# Minibinder design against the transcriptional regulator YhcF

The binder covers a largely helical surface of YhcF, a GntR-family DNA-binding regulator from Gracilibacillus halotolerans. Methionine, leucine, proline and tyrosine side chains form a nonpolar patch there, bordered by acidic residues and a lysine.

Target sequence: MSNSLRDDIPLFQQIAEMIETSIAEDNLTADEKVPSTNELAKYYQINPATAAKGINLLVDQGIIYKKRGVGMFVTKEAKDIILSKKKENFFKDFVKPMLEEAERIDFNKKTIIHWIEEESE

Starting design, 69 residues: DELPGLTPRERRIFERILRRYRELERAFGPGSRRARDHLLFALFILAFQARERGNRPAYRIARAFLAAQ

Co-folded model of the target and the binder:
Amino acid sequence: MSNSLRDDIPLFQQIAEMIETSIAEDNLTADEKVPSTNELAKYYQINPATAAKGINLLVDQGIIYKKRGVGMFVTKEAKDIILSKKKENFFKDFVKPMLEEAERIDFNKKTIIHWIEEESE
Amino acid sequence: DELPGLTPRERRIFERILRRYRELERAFGPGSRRARDHLLFALFILAFQARERGNRPAYRIARAFLAAQ
Repeated sequence: MSNSLRDDIPLFQQIAEMIETSIAEDNLTADEKVPSTNELAKYYQINPATAAKGINLLVDQGIIYKKRGVGMFVTKEAKDIILSKKKENFFKDFVKPMLEEAERIDFNKKTIIHWIEEESE
Repeated sequence: DELPGLTPRERRIFERILRRYRELERAFGPGSRRARDHLLFALFILAFQARERGNRPAYRIARAFLAAQ
């Protein structure tokens, strides 16, 4: 079974994002062990240095911590940090592009508001 | 083929993974590479965690699903 990454962003960022998604969705939780850089490199069939770069982004952000000689683990703050980042970026990543397209095609924003209210139930 | 051996937590994680996969398939279409990549990585994490805990039945189940994809 082939495990692949997208071509549109750097590989190390994609690895970090996949781990963040696992934490956000509670597949990995606080103090649980994260796969090693070598295991991630084997999974994605990439250079271990690239996997390490992705992991180091998460370490720098306080999402993962290292225990020397033992491995890497999810911090207690990880999910909150990840969700806060996603919320801060939500307008930029989703709302603004949607509004720009709606304006481009002269779409009535009141219709969009109506759809949002109907789907939120 | 729902096998015994998963802890309640592992069962919840597995069920959530499948539900998320179905959601992504609805969003991106059946057989979507994006939905499949999310499923595969989530199963990889489940298998890794089962191995770390020494839970052979859970590891075997996660690996079987990975191989079927």

All structures and binding outcomes here are computed by a model, and none has been measured experimentally.

The binder's second helix lays F41, F44, I45 and F48 across the patch, while R9, R16 and R20 on its first helix reach the acidic edge. Each step makes replacements in the working design, the best so far, and is compared with it.

Step 1. Replacing F with Q at position 41 and A with S at position 68 leaves predicted binding about the same. Binder F41 rests against target M18, I19, L40, Y43 and Y44, whereas glutamine keeps only M18. Binder F44 and I45 pick up target L40 and M18, which may compensate. Position 68 has no lasting contact, and neither replacement is kept.

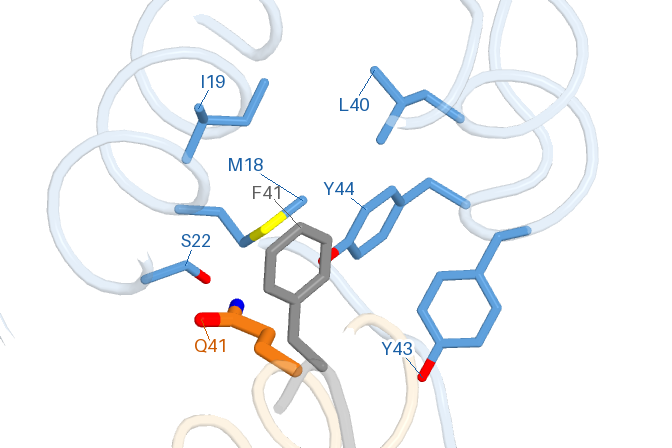
F to Q at position 41 near target M18, I19, L40, Y43 and Y44, with the old side chain gray, the new one orange and target residues blue. The close-ups each come from a single predicted structure, whose polar contacts are dashed; a bond that most other predictions lack is treated as absent in the text.

Step 2. With A to G at position 42 and F to V at position 48, the design ranks about level. Binder A42 only grazes target N27, so glycine gives up little. The F48 ring spans target K33, V34, P35 and E39, and the smaller valine holds just P35, apparently a tolerable loss in this pair. The working design stays.

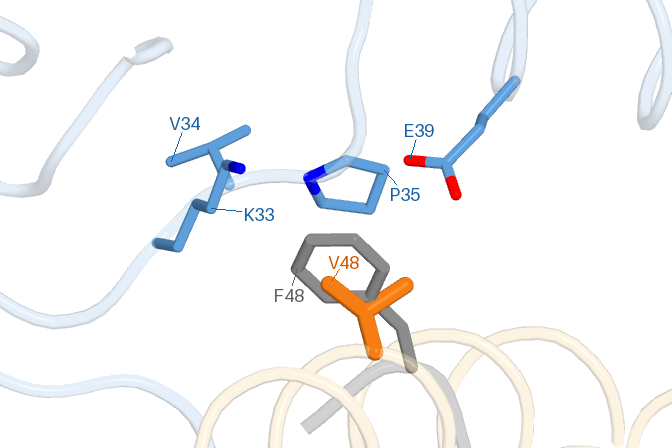
F to V at position 48, with target K33, V34, P35 and E39.

Step 3. Changing I to H at position 17 and Q to H at position 49 is predicted to impair binding. Either residue at 17 merely brushes target N27. Histidine at 49 retains the glutamine's contact with target E32 and its hydrogen bond to the K33 backbone, but loses L28. That loss could contribute, though the two replacements cannot be separated. Both are dropped.

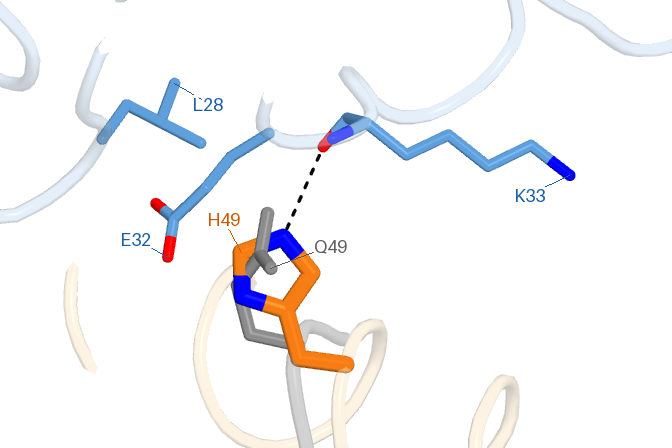
Q to H at position 49, with target L28, E32 and K33.

Step 4. E to I at position 52 has little effect on computed binding. The glutamate lies against target K33 and forms a salt bridge with it, while isoleucine hardly reaches the lysine. Binder Q49 shifts its hydrogen bond from the K33 backbone to E32. The salt bridge seems dispensable here, but E52 stays.

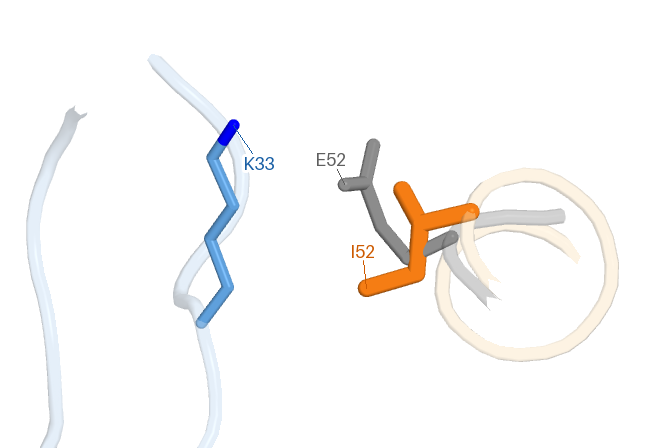
E to I at position 52, beside target K33.

Step 5. After I to Y at position 17 and F to M at position 44, predicted binding is much weaker. The model cannot place the binder reliably, so there are no new contacts to read. Binder F44 lies against target P35 and Y43, and flexible methionine may be a poor substitute for its flat ring. The bulkier residue at 17 could also matter. The pair is discarded.

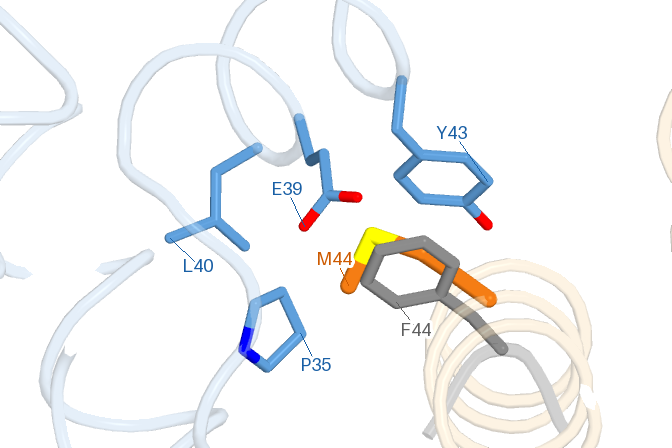
F to M at position 44, with target P35, E39, L40 and Y43.

Step 6. F to E at position 44, on its own, sends computed binding sharply down, and the binder has no dependable placement. A carboxylate replaces the ring against target P35 and Y43, probably putting charge in a nonpolar spot close to the acidic E39. F44 is retained.

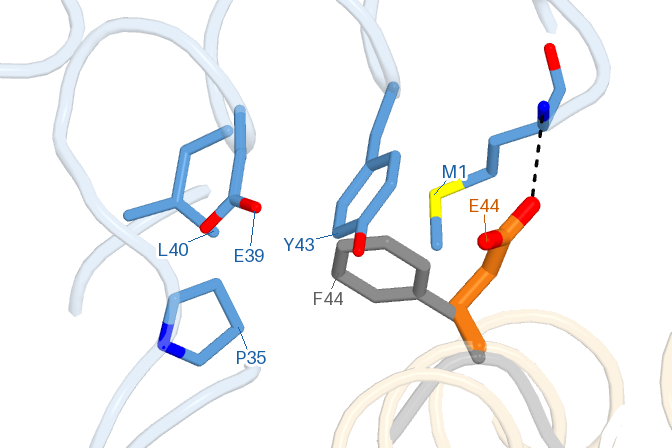
F to E at position 44, with target P35, E39, L40 and Y43.

Step 7. The design with R to Q at position 34 and F to L at position 48 ranks lower and is set aside. Position 34 has no steady contact either way. Leucine at 48 keeps target P35 and E39 but loses K33 and V34, and binder Q49 trades its bond to the K33 backbone for one to E32. Valine covers even less in step 2 without a penalty, so lost coverage alone does not explain the result.

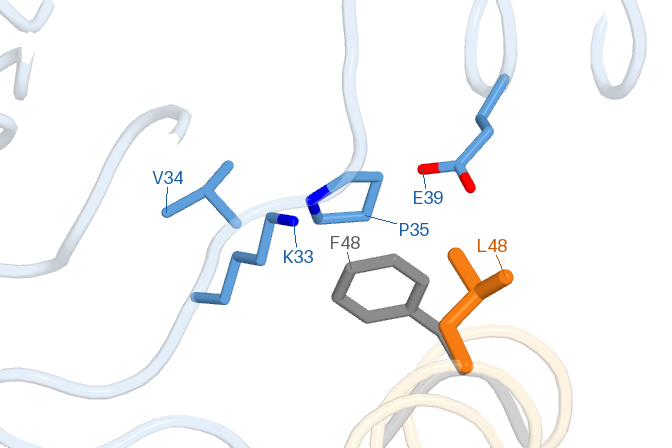
F to L at position 48, with target K33, V34, P35 and E39.

Step 8. F to Y at position 44 and Q to V at position 69 leave predicted binding essentially unchanged. Tyrosine preserves the packing against target P35 and Y43, and adds a hydrogen bond to the E39 backbone. Position 69 stays clear of the target. Keeping an aromatic ring appears to be enough, with no evident gain from the extra bond, and the working design is unchanged.

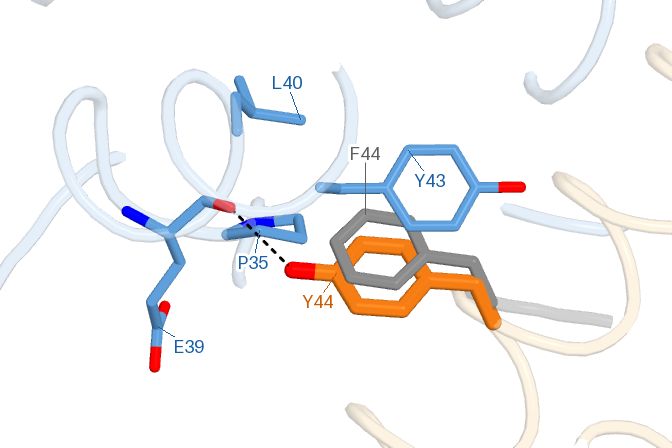
F to Y at position 44, with target P35, E39, L40 and Y43.

Step 9. Together, D to Y at position 37 and F to K at position 41 are predicted to diminish binding greatly, and no reliable complex emerges. Binder D37 lightly touches target S4, M18 and Y43, where tyrosine might be crowded. Lysine would bring a charge into the nonpolar site of F41, a harsher change than the neutral glutamine of step 1. Either could be responsible, and both are dropped.

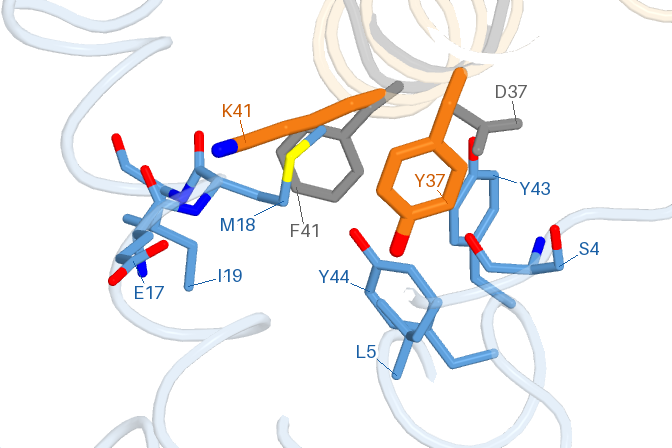
D to Y at position 37 and F to K at position 41, overlaid on the earlier design's pose, with target S4, M18, I19, Y43 and Y44.

Step 10. Predicted binding is far weaker with R to H at position 20 and F to V at position 44, and the binder's position becomes uncertain. Histidine is unlikely to reproduce the salt bridge from binder R20 to target E25, and valine lacks the ring that meets target P35 and Y43. Their shares of the loss are unknown, and neither is kept.

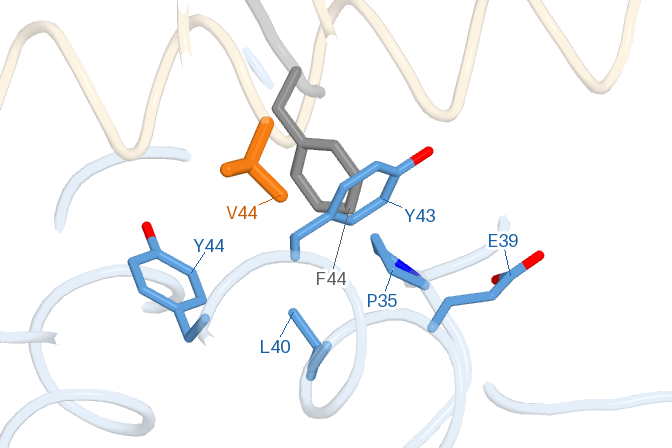
F to V at position 44, with target P35, E39, L40 and Y43.

Step 11. R to L at position 9 with Q to E at position 49 makes computed binding go down. Leucine gives up the salt bridge from binder R9 to target E32. Glutamate at 49 still lies against target L28 and E32, but loses the bond to the K33 backbone and sets its negative charge beside that of E32. Both plausibly suit this acidic edge poorly, and the pair is dropped.

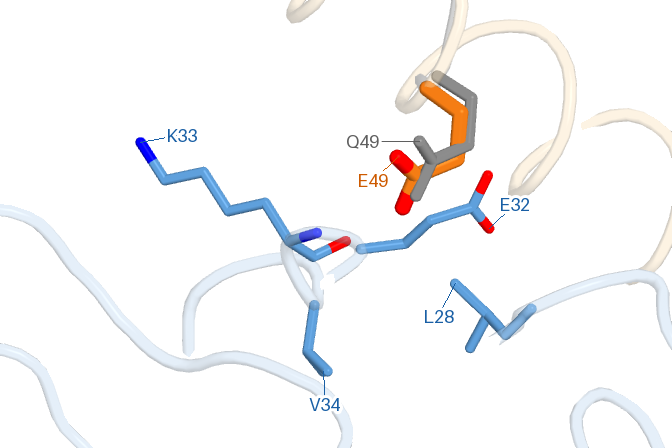
Q to E at position 49, with target L28, E32, K33 and V34.

Step 12. E to T at position 52 is predicted to impair binding and is not adopted. Threonine loses the salt bridge and scarcely meets target K33, but the same is true of the tolerated isoleucine in step 4. Threonine's lower preference for helices may contribute. Contacts along the binder's first helix also shift, without clearly explaining the difference.

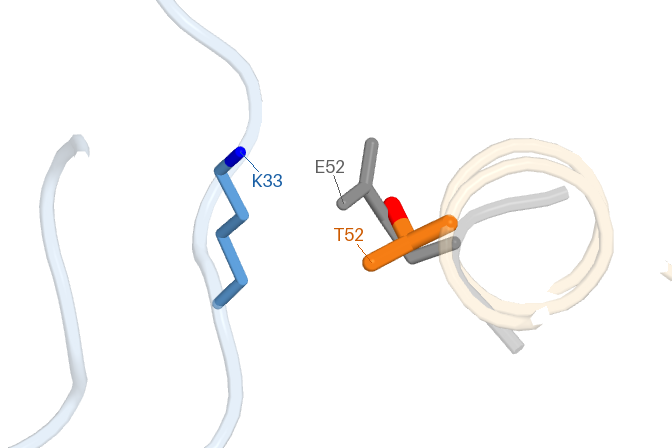
E to T at position 52, beside target K33.

Step 13. With R to D at position 36 and F to I at position 44, the design ranks far lower and cannot be positioned with confidence. Binder R36 only skims target S2, whereas F44 sits firmly on P35 and Y43. The missing ring is the likelier cause, although the charge reversal is not tested alone. The working design stays.

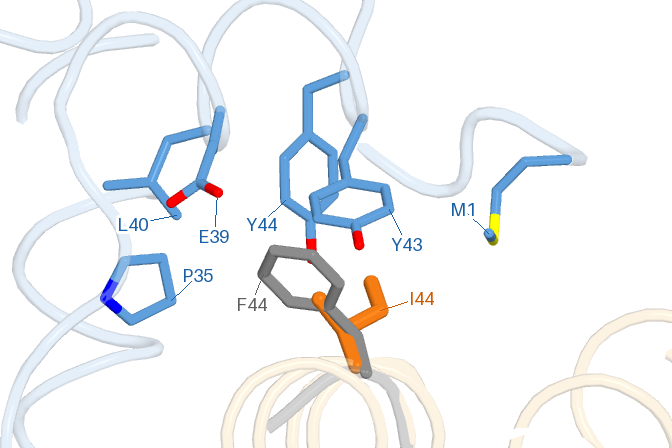
F to I at position 44, with target P35, E39, L40 and Y43.

Step 14. F to L at position 44, as a single replacement, makes predicted binding much weaker, with no trustworthy complex. Leucine is nonpolar and fairly large, so hydrophobicity alone seems insufficient against target P35 and Y43. Together with the tolerated tyrosine, this suggests a need for a flat aromatic face. F44 remains.

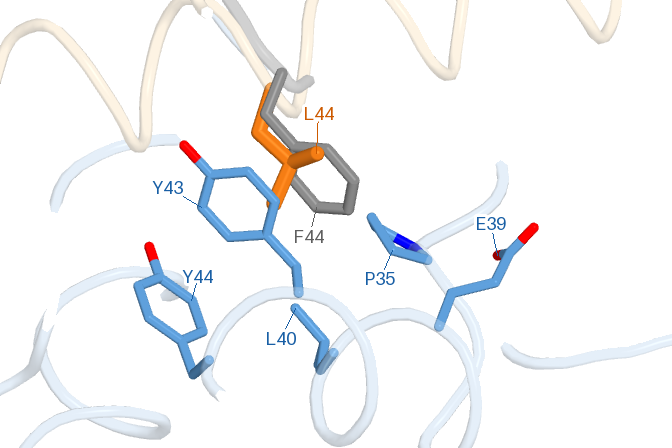
F to L at position 44, with target P35, E39, L40 and Y43.

Step 15. L to F at position 6 is predicted to boost binding greatly, and this becomes the working design. Neither side chain in this binder loop makes lasting contact with the target. Elsewhere, binder R9 takes over from R16 in bonding to the target D26 backbone, R16 bonds to N27, D37 settles against S4, and R20 loses its packing on E25. Most of these shifts also occur in steps 8 and 12 without benefit, so the contacts do not explain the gain. The larger ring may steady the binder's own fold.

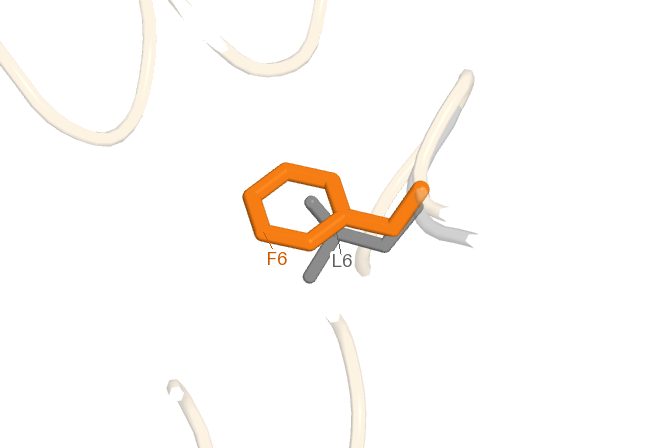
L to F at position 6, with no target residue near enough to be drawn.

Step 16. L to G at position 40 and R to E at position 60 are predicted to improve binding, and both are carried forward. In the working design, binder L40 only grazes target Y43. Glycine makes a backbone hydrogen bond to that tyrosine, as leucine does in the starting design, while binder D37 loses its packing on target S4. Removing the side chain may ease the helix's approach, but position 60, despite having no steady contact, could share the credit.

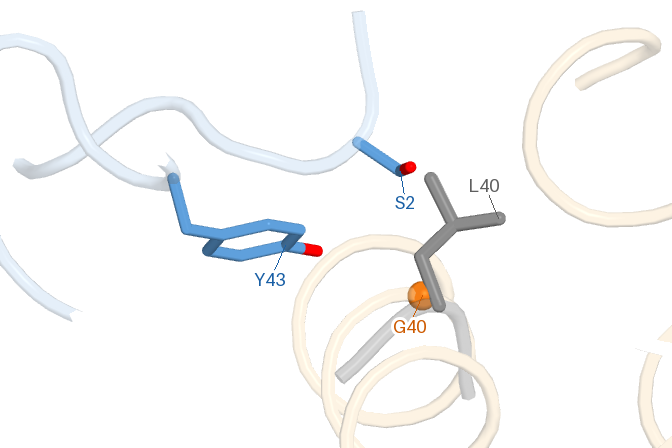
L to G at position 40, with target S2 and Y43.

Step 17. D to P at position 37 and I to L at position 61 give a design that ranks lower, and neither is kept. Proline brushes target S2, S4 and M18 much as aspartate does, though it no longer reaches M1, and position 61 stays off the target. Binder R34 is no longer near the like-charged target R6, so the contacts offer little explanation. Proline may distort the helix that carries the main interface residues.

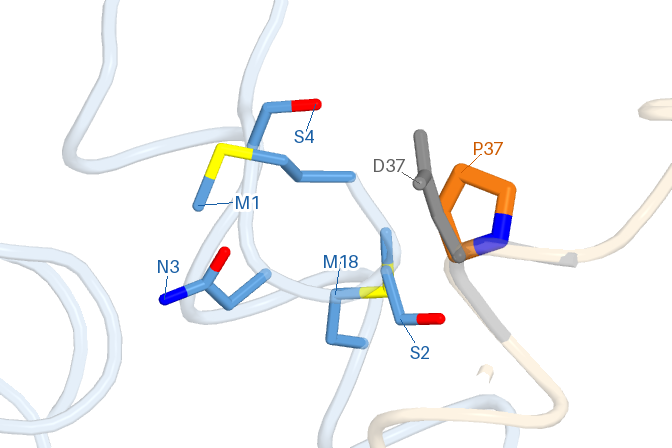
D to P at position 37, with target M1, S2, S4 and M18.

The best design comes from step 16 and carries F6, G40 and E60. It ranks far higher than the start, and its interface is predicted with confidence.

Final design: DELPGFTPRERRIFERILRRYRELERAFGPGSRRARDHLGFALFILAFQARERGNRPAYEIARAFLAAQ

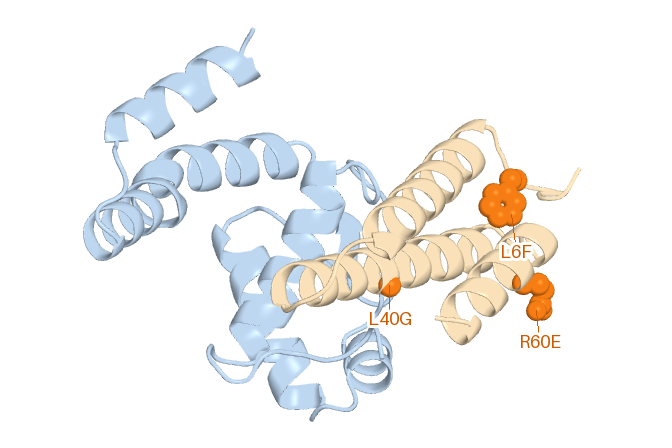
The final complex, with the target pale blue, the binder pale orange and side chains that differ from the start as orange spheres.

The predictions favor a helix that lays nonpolar side chains over target M18, I19, L28, P35, L40, Y43 and Y44, using binder positions 41, 44, 45 and 48. Position 44 is the clearest requirement: F or Y suits it, and every design with a nonaromatic residue there ranks far lower. Phenylalanine gives the broadest coverage at 41 and 48, although Q and V, respectively, are tolerated in the pairs tried.

At the rim, the favored design keeps binder R9, R16 and R20 facing target E25, D26, N27 and E32. It also keeps Q49, and pairs E52 with target K33, where isoleucine is tolerated but threonine is not favored. Phenylalanine at 6 brings the largest predicted gain without steady target contact, and G40 with E60 adds to it. On the weaker evidence of paired replacements, the predictions argue against lysine at 41, histidine or glutamate at 49, and proline at 37.